The target is a bacterial response regulator, or possibly one domain of it.

Target sequence: MISVLVANINEFYRAGVGAIISATTGMKIVGEVKDSTGAVRWCRDHHADIVLLDIGFPSMSGLDAARKISRYASETKVIILTDEHALISPYKVMSSGAAGYLYQSSDRMDLLHAIRIISRGQRYVDSDIAQQTILDTRLHAHDSNPLDKLSHQERQVMVMISQGIKVTQIADKMCLSSKTVNSYRYRIFSKLNIDGDIKLTHLALRYGLIHIDSVVPPVSADSGGHNDHIPAVSRE

Starting minibinder sequence: MTLEEIRKELEEAFDEASDKLNRRIYEISGAVRKNHGGVSESRVDALIDAAFDYVMALNEMADDILDVVDDMIEEAQ

Folding the sequences together gives this model.
């Protein structure tokens, strides 16, 4: 007899999954909770073999809940359910201690199959989610770098903005007026289809134009020594 | 007004105009990229590049005007 806890914000989804599991020989519903915090609390006080943990959209609280349940209730297996876009990679989900990763829209038979496999100690990832990850990995190996669209001057401006250097300082360094540096910023935003410096910094990190250890932490900017520059150049 | 005050007022005016143009062209570029009615992507890119080239040319003219004011300040000394 496999005991199942359903953790989902959607009342109709809980009722539907509850009916499917209750009608299935060898399975039973032992509880329902509305969120991931409730799931962790429930698993501390009660036992379930399987927790169906809805994440809906990517949420660190859902992965945190999976990690906590895996640590505090080692005999409980967590299955993460996601919407059709599966925005969190299977590697990250399984690293949280989850034993399964499926779509909420999964066929009834696929859900029941996954529960049985996981109750026996195996892991299960939906085949479409797994294929999406394989394709994403291959696309990165052959991907066009969107920063290839940028001119040399545009790349220089992007690097300095991503490092937190102010427009007036960039202008001085490049021997341009501040209005011209600002024109480069908007040109970059247009070419990359982004709307601000935060997203620009994210792309610069993602595609290797800068590295995290070359960025001075802007909110914790301190008055000490070399905290504001890349180790090699500005010390000269 | 002194020449230094005139320079500051002109620079502020040019900066405001440039910023307004950059924002509007960025907004227009977003709209054109969403709906370009069968015109090729390369043609859309060329249009947007030309619009930003116009702002860059205006920035250079603005800088030239400020250089004239800087020369006038130097002469008055």
């Amino acid at each position: 007899m496999i005991s199942v806890l359903v953790a989902n914000i959607n009342e109709f989804y809980r009722a539907g999954v509850g009916a499917i599991i209750s009608a299935t020989t060898g399975m039973k519903i032992v509880g329902e909770v509305k969120d991931s915090t409730g799931a962790v609390r429930w698993c501390r006080d009660h036992h379930a073999d399987i927790v169906l943990l809805d994440i809906g959209f990517p949420s660190m609280s859902g992965l945190d809940a999976a990690r906590k349940i895996s640590r505090y209730a080692s005999e409980t297996k967590v299955i993460i359910l996601t919407d059709e876009h599966a925005l969190i990679s299977p590697y990250k989900v399984m690293s949280s201690g989850a034993a399964g990763y499926l779509y909420q829209s999964s066929d009834r038979m696929d859900l029941l199959h996954a529960i049985r496999i996981i109750s026996r100690g195996q892991r299960y990832v939906d085949s479409d989610i797994a294929q999406q990850t394989i394709l994403d990995t291959r696309l990165h190996a052959h991907d066009s770098n969107p920063l290839d669209k940028l001119s040399h001057q545009e790349r220089q401006v992007m690097v300095m903005i991503s490092q937190g250097i102010k427009v007036t300082q960039i202008a001085d360094k490049m021997c341009l007026s501040s209005k011209t540096v600002n024109s480069y910023r908007y040109r970059i935003f247009s070419k990359l289809n982004i709307d601000g410096d935060i997203k620009l910094t994210h792309l610069a990190l993602r595609y290797g134009l800068i590295h995290i250890d070359s960025v001075v932490p802007p909110v914790s900017a301190d008055s000490g020594g070399h905290n504001d520059h890349i180790p090699a150049v500005s010390r000269e | 007004m002194t020449l230094e005050e005139i320079r500051k007022e002109l620079e502020e005016a040019f900066d405001e105009a440039s910023d307004k143009l950059n924002r509007r062209i960025y907004e227009i570029s977003g709209a054109v990229r969403k709906n370009h009615g069968g015109v090729s992507e390369s043609r859309v890119d060329a249009l947007i590049d030309a619009a930003f080239d116009y702002v860059m040319a205006l920035n250079e003219m603005a800088d030239d005007i400020l250089d004239v004011v800087d020369d006038m300040i130097e002469e008055a000394q």

Every structure and outcome here is computed, and none has been checked by experiment.

## Variant 1: M56F

M56F, in the binder's second helix, leaves predicted binding about unchanged. The methionine rests against target S183 and Y184, and the phenylalanine also reaches target T180 and R187. The site appears to have room for an aromatic ring, but touching more of the target brings no clear benefit. The starting design remains the reference, the best design so far, on which the next variant is built.

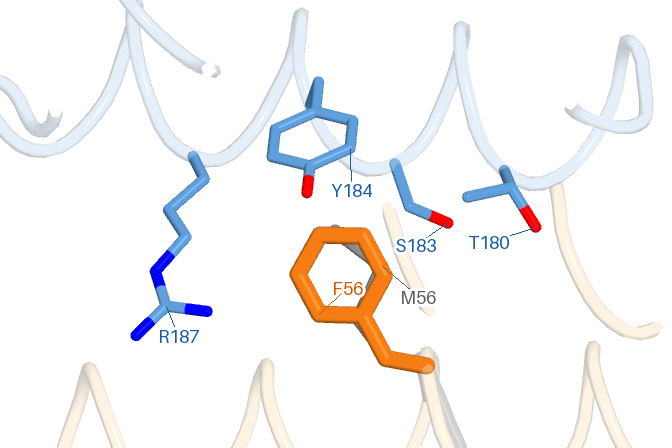
M56F is shown with the old side chain in gray, the new one in orange, and target T180, S183, Y184 and R187 in blue. In every panel, a dashed line is a polar contact in that particular model; the text follows the consensus of the predictions, so the two can differ.

## Variant 2: S18Q+Y26V

With S18Q+Y26V, both in the first helix, the design ranks far worse. In the reference, S18 lies against target K179, while Y26 covers target Y186, F189, S190 and I194 and hydrogen bonds to the I194 backbone. The variant cannot be placed reliably on the target. Valine may be too short to fill the tyrosine's space, but its effect cannot be separated from that of S18Q.

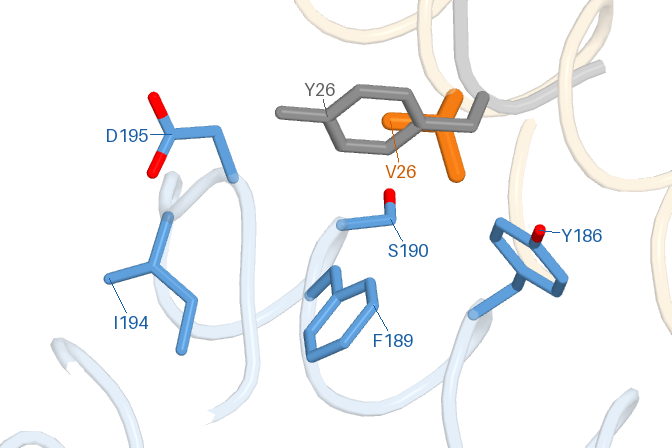
Y26V is shown with target Y186, F189, S190, I194 and D195.

## Variant 3: M56N

M56N gives a poorer predicted binder. Where methionine sits snugly against target S183 and Y184, the shorter, polar asparagine only grazes them and nearby R187. A new salt bridge from binder D49 to target K191 does not make up the difference. Since phenylalanine is tolerated here, position 56 probably needs nonpolar bulk more than one exact shape.

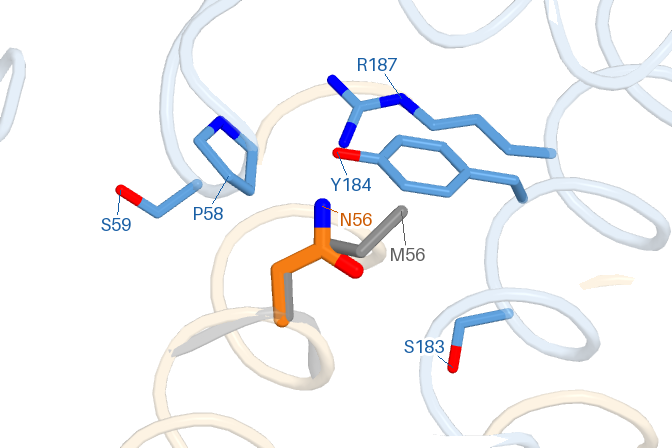
M56N is shown with target residues including S183, Y184 and R187.

## Variant 4: D19M

D19M, in the first helix, ranks about level with the reference and is not kept. The aspartate's hydrogen bond to target N182 gives way to methionine packing against target N182 and Y186, and binder D49 again pairs with target K191. The new contacts may roughly repay the loss of the old one.

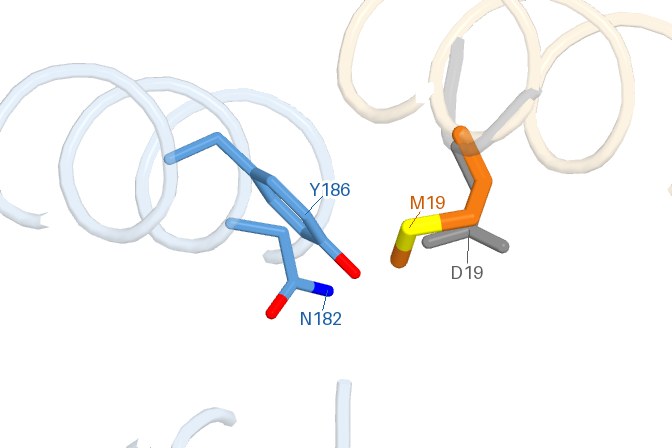
D19M is shown beside target N182 and Y186.

## Variant 5: F52Y

The modelled interaction gets stronger with F52Y, in the second helix. Tyrosine keeps the ring against target Y186, R187 and S190, and adds hydrogen bonds to S190 and the backbone of Y186. Elsewhere, binder D45 forms a salt bridge with target K149, and binder R33 settles against target N193, though close to the like charge of K149. Binder N59 loses its hydrogen bond to the backbone of target K179.

A hydroxyl plausibly suits this partly polar surface, although the surrounding shifts may also contribute. This variant becomes the reference.

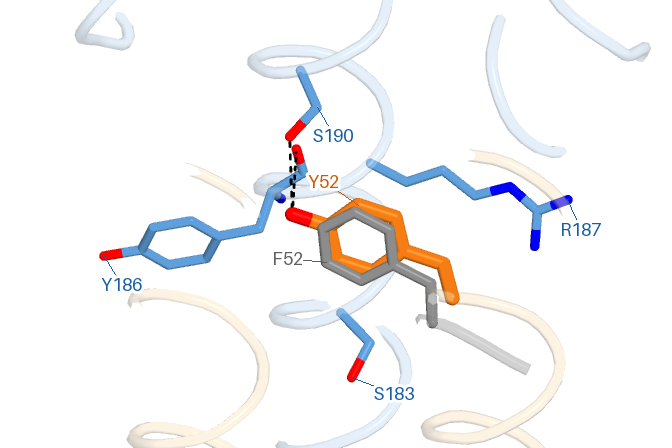
F52Y is shown with target S183, Y186, R187 and S190.

## Variant 6: Y26M

Y26M makes little difference to predicted binding, so the tyrosine stays. Methionine retains contact with target Y186 and F189 and picks up D195, while letting go of S190 and I194. The hydrogen bond to the target's I194 backbone therefore seems dispensable, at least when a long, flexible side chain can cover the neighboring aromatic rings.

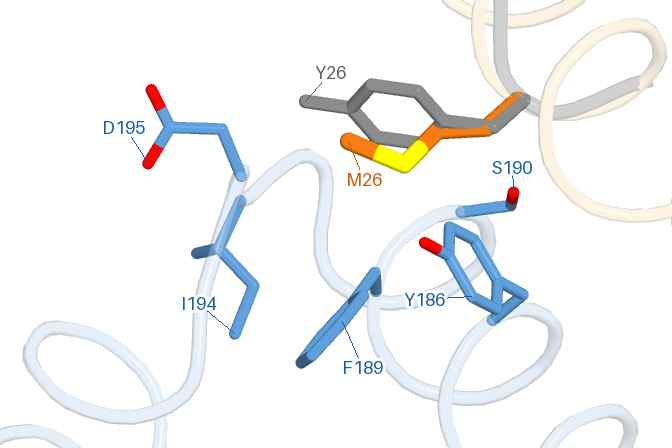
Y26M is shown with target Y186, F189, S190, I194 and D195.

## Variant 7: D19V

D19V is predicted to impair binding severely. The reference aspartate hydrogen bonds to target N182, but the variant yields no trustworthy complex to compare. Losing that bond is unlikely to be the whole explanation, because methionine also gives it up at no clear cost. Valine branches right beside the backbone and is less at home in a helix, so local shape or helix stability may be the problem.

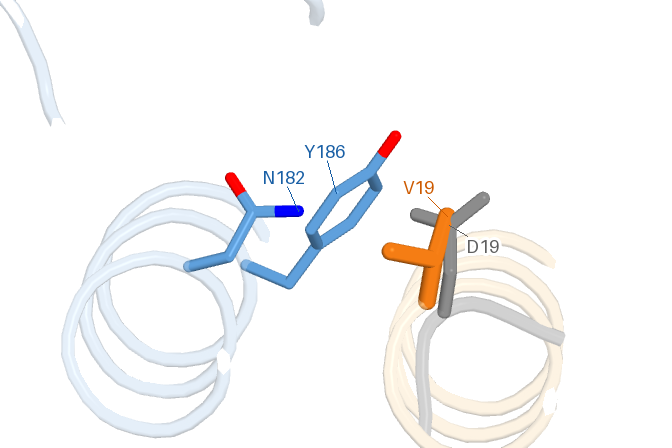
D19V is overlaid on the reference pose beside target N182 and Y186.

## Variant 8: D45L

D45L, in the second helix, gives a better predicted binder. Aspartate touches target K149 and forms a salt bridge with it, whereas leucine lies against both K149 and K191 of the target.

Lysine carries its charge at the end of a hydrocarbon chain, which can make a good partner for a nonpolar residue. Exposed salt bridges also compete with water and often contribute little, so packing may be worth more here than charge pairing. D45L joins F52Y in the reference.

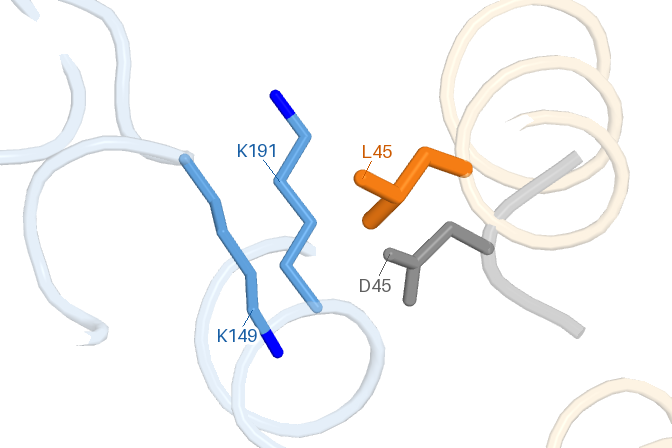
D45L is shown with target K149 and K191.

## Variant 9: N22K+E41D

Predicted binding is sharply reduced by N22K+E41D. In the reference, N22 on the first helix hydrogen bonds to target S183 and fits against target Y186, while E41 on the second forms a salt bridge with target K149. The variant's position on the target is too uncertain to read contacts from. Lysine could crowd an already positive surface, and the shorter aspartate could fall short of its partner, but neither substitution is tested alone.

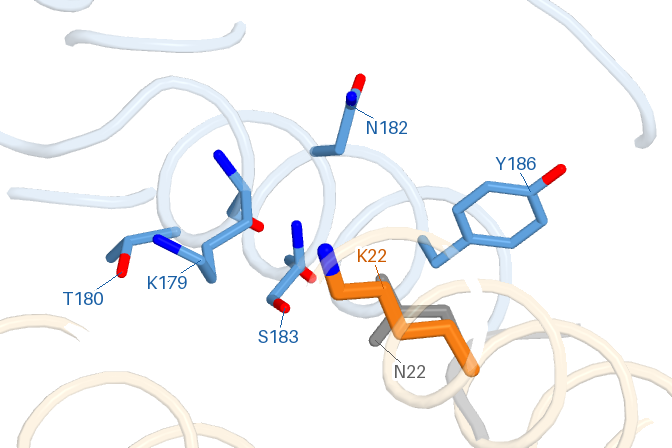
N22K is overlaid on the reference pose with target K179, T180, N182, S183 and Y186.

## Variant 10: A62G

A62G, in the second helix, ranks about the same and is not carried forward. Alanine only brushes target K179, and glycine makes no lasting contact, while binder N59 regains its hydrogen bond to the K179 backbone. The alanine's methyl group seems to contribute little.

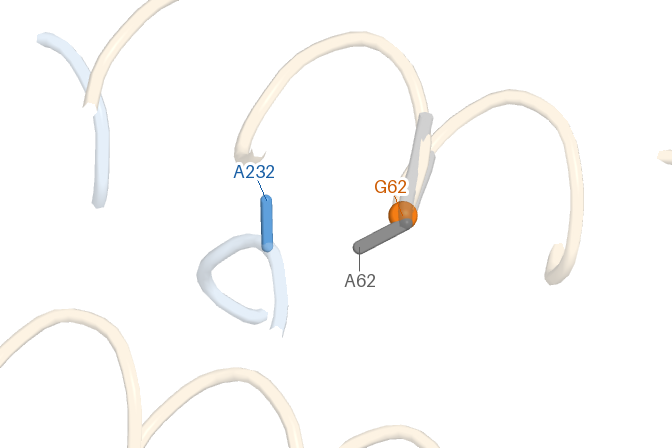
A62G is shown with target A232.

## Variant 11: R23E+A62Q

The modelled interaction holds steady with R23E+A62Q, one substitution in each helix. Binder position 23 rests on target Y186 with either charge, and Q62 adds a hydrogen bond to target K179. Meanwhile, binder S18 stops packing against K179, and binder Y52 loses its hydrogen bond to the Y186 backbone and its packing against target S190. These gains and losses may cancel, or each may be small. The reference stays as it is.

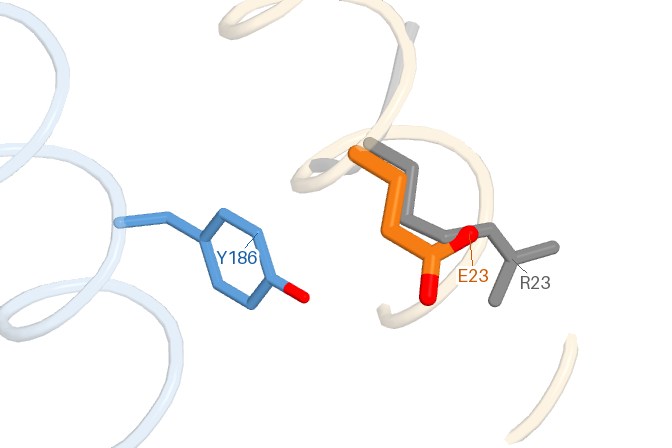
R23E is shown beside target Y186.

## Variant 12: D19E

D19E leaves predicted binding essentially unchanged and is not adopted. In the current reference, D19 only skims target Y186, whereas the longer glutamate lies against it and forms a hydrogen bond. That gain may be offset nearby: binder R23 no longer rests on Y186, and binder Y52 loses its bond to that residue's backbone along with its packing against target S190.

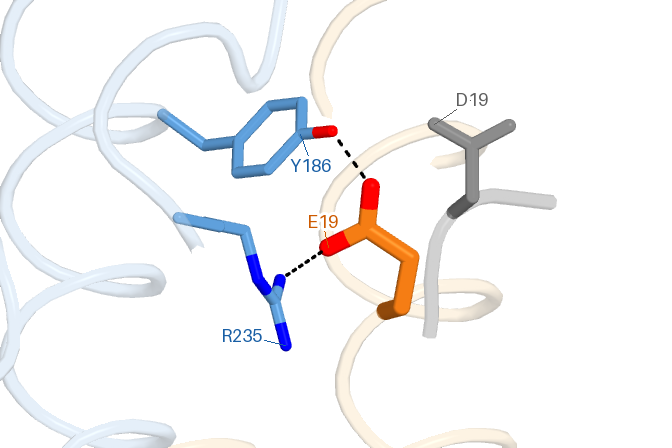
D19E is shown with target Y186 and R235.

## Variant 13: Y52F+M61A

Y52F+M61A, both in the second helix, is predicted to improve binding. The restored phenylalanine stays against target Y186 and R187 but gives up the tyrosine's hydrogen bonds and its contact with target S190. Binder position 61 has no consistent contact with the target as either methionine or alanine.

The contacts do not explain the gain. Alanine might favor the binder's helical fold, or the hydroxyl might be less useful now that L45 is present, but neither substitution can be credited alone. Both pass into the new reference.

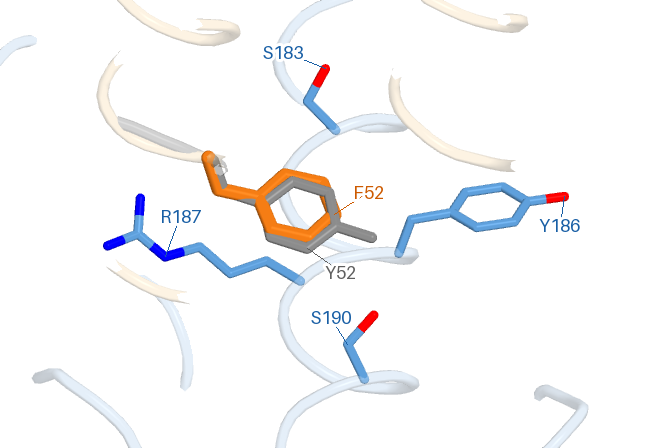
Y52F is shown with target S183, Y186, R187 and S190.

## Variant 14: Y26L

The modelled interaction gets weaker with Y26L. Leucine still meets target Y186, F189 and S190 but no longer reaches I194. Binder S29 and F52 gain contacts with target S190, and binder D49 gains a backbone hydrogen bond to target R187. Against that, binder S18 loses a hydrogen bond to target S183, and binder E41 and L45 lose their hold on target K149.

Methionine also leaves I194 yet is tolerated, albeit in an earlier reference. This suggests that leucine's shorter, branched shape seats the binder less favorably.

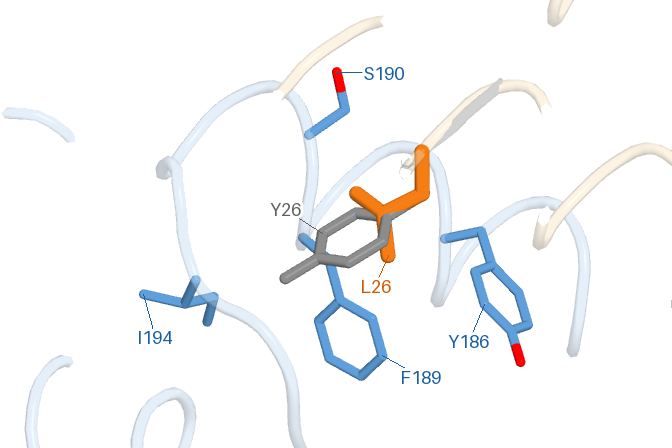
Y26L is shown with target Y186, F189, S190 and I194.

## Variant 15: L45I

L45I ranks on a par with the reference, which keeps its leucine. Both side chains lie against target K149 and K191. They have the same size and differ in branching, so nonpolar bulk seems to matter more than precise shape here.

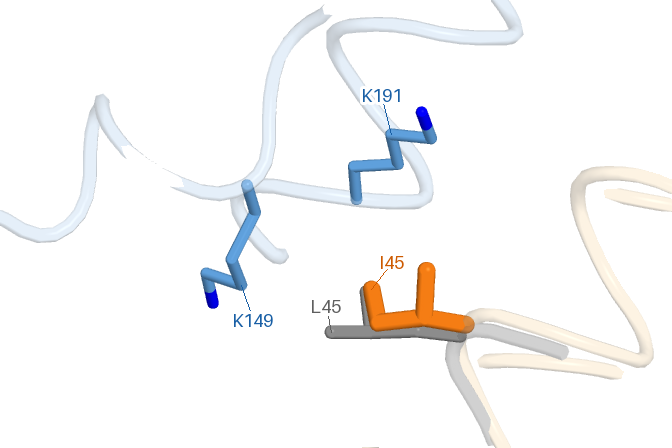
L45I is shown with target K149 and K191.

## Variant 16: N59Q

N59Q, in the second helix, gives a far poorer predicted binder. The reference asparagine sits against target K179 and hydrogen bonds to target S183, while no dependable arrangement emerges for the variant. Glutamine offers the same amide on a chain one carbon longer, which suggests that this site is sensitive to reach even when the chemistry is conserved.

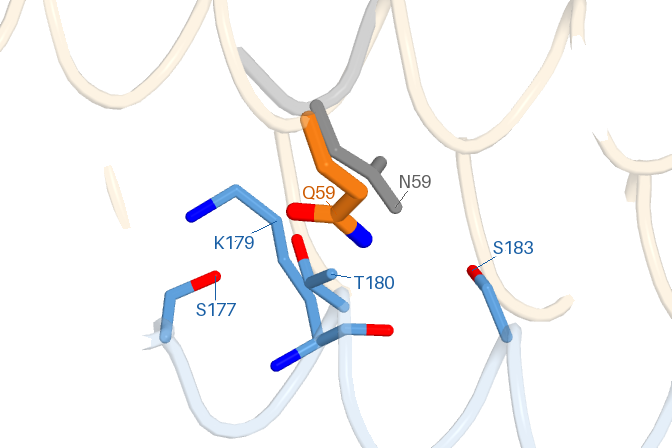
N59Q is overlaid on the reference pose with target S177, K179, T180 and S183.

## The resulting design

The best design is variant 13, which ranks far better than the start and has a confidently predicted interface. Because position 52 returns to phenylalanine, its net change is D45L+M61A.

Final sequence: MTLEEIRKELEEAFDEASDKLNRRIYEISGAVRKNHGGVSESRVLALIDAAFDYVMALNEAADDILDVVDDMIEEAQ

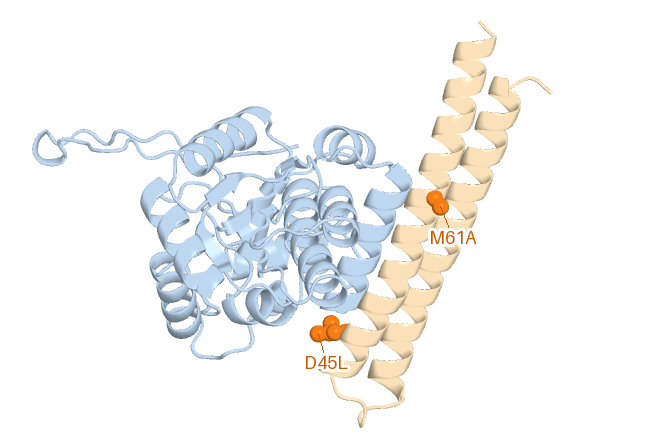
The final complex is shown with the target in pale blue, the binder in pale orange, and the side chains changed by D45L+M61A as orange spheres.

## What this target wants from a binder

The predictions favor two binder helices laid against the target's surface from K179 to K191, with large side chains in the middle. Binder position 26 does best with tyrosine or methionine over target Y186 and F189. Position 52 places an aromatic ring against target Y186 and R187, and position 56 accepts methionine or phenylalanine against target S183 and Y184. At position 45, leucine or isoleucine against target K149 and K191 is favored over aspartate.

Small polar residues and acids surround this packing in the final model. Binder S18, N22 and N59 hydrogen bond to target S183. Salt bridges join binder E41 to target K149, binder D49 to target R187 and K191, binder D53 to target R187, and binder D63 to target K179, although no variant tests these acids individually. Binder positions 23 and 62 appear more permissive.

The predictions argue against valine at binder position 19, leucine at 26, asparagine at 56 and glutamine at 59, as well as the pairs S18Q+Y26V and N22K+E41D. They favor preserving the short polar side chains around target S183 and keeping long or aromatic ones over the neighboring rings.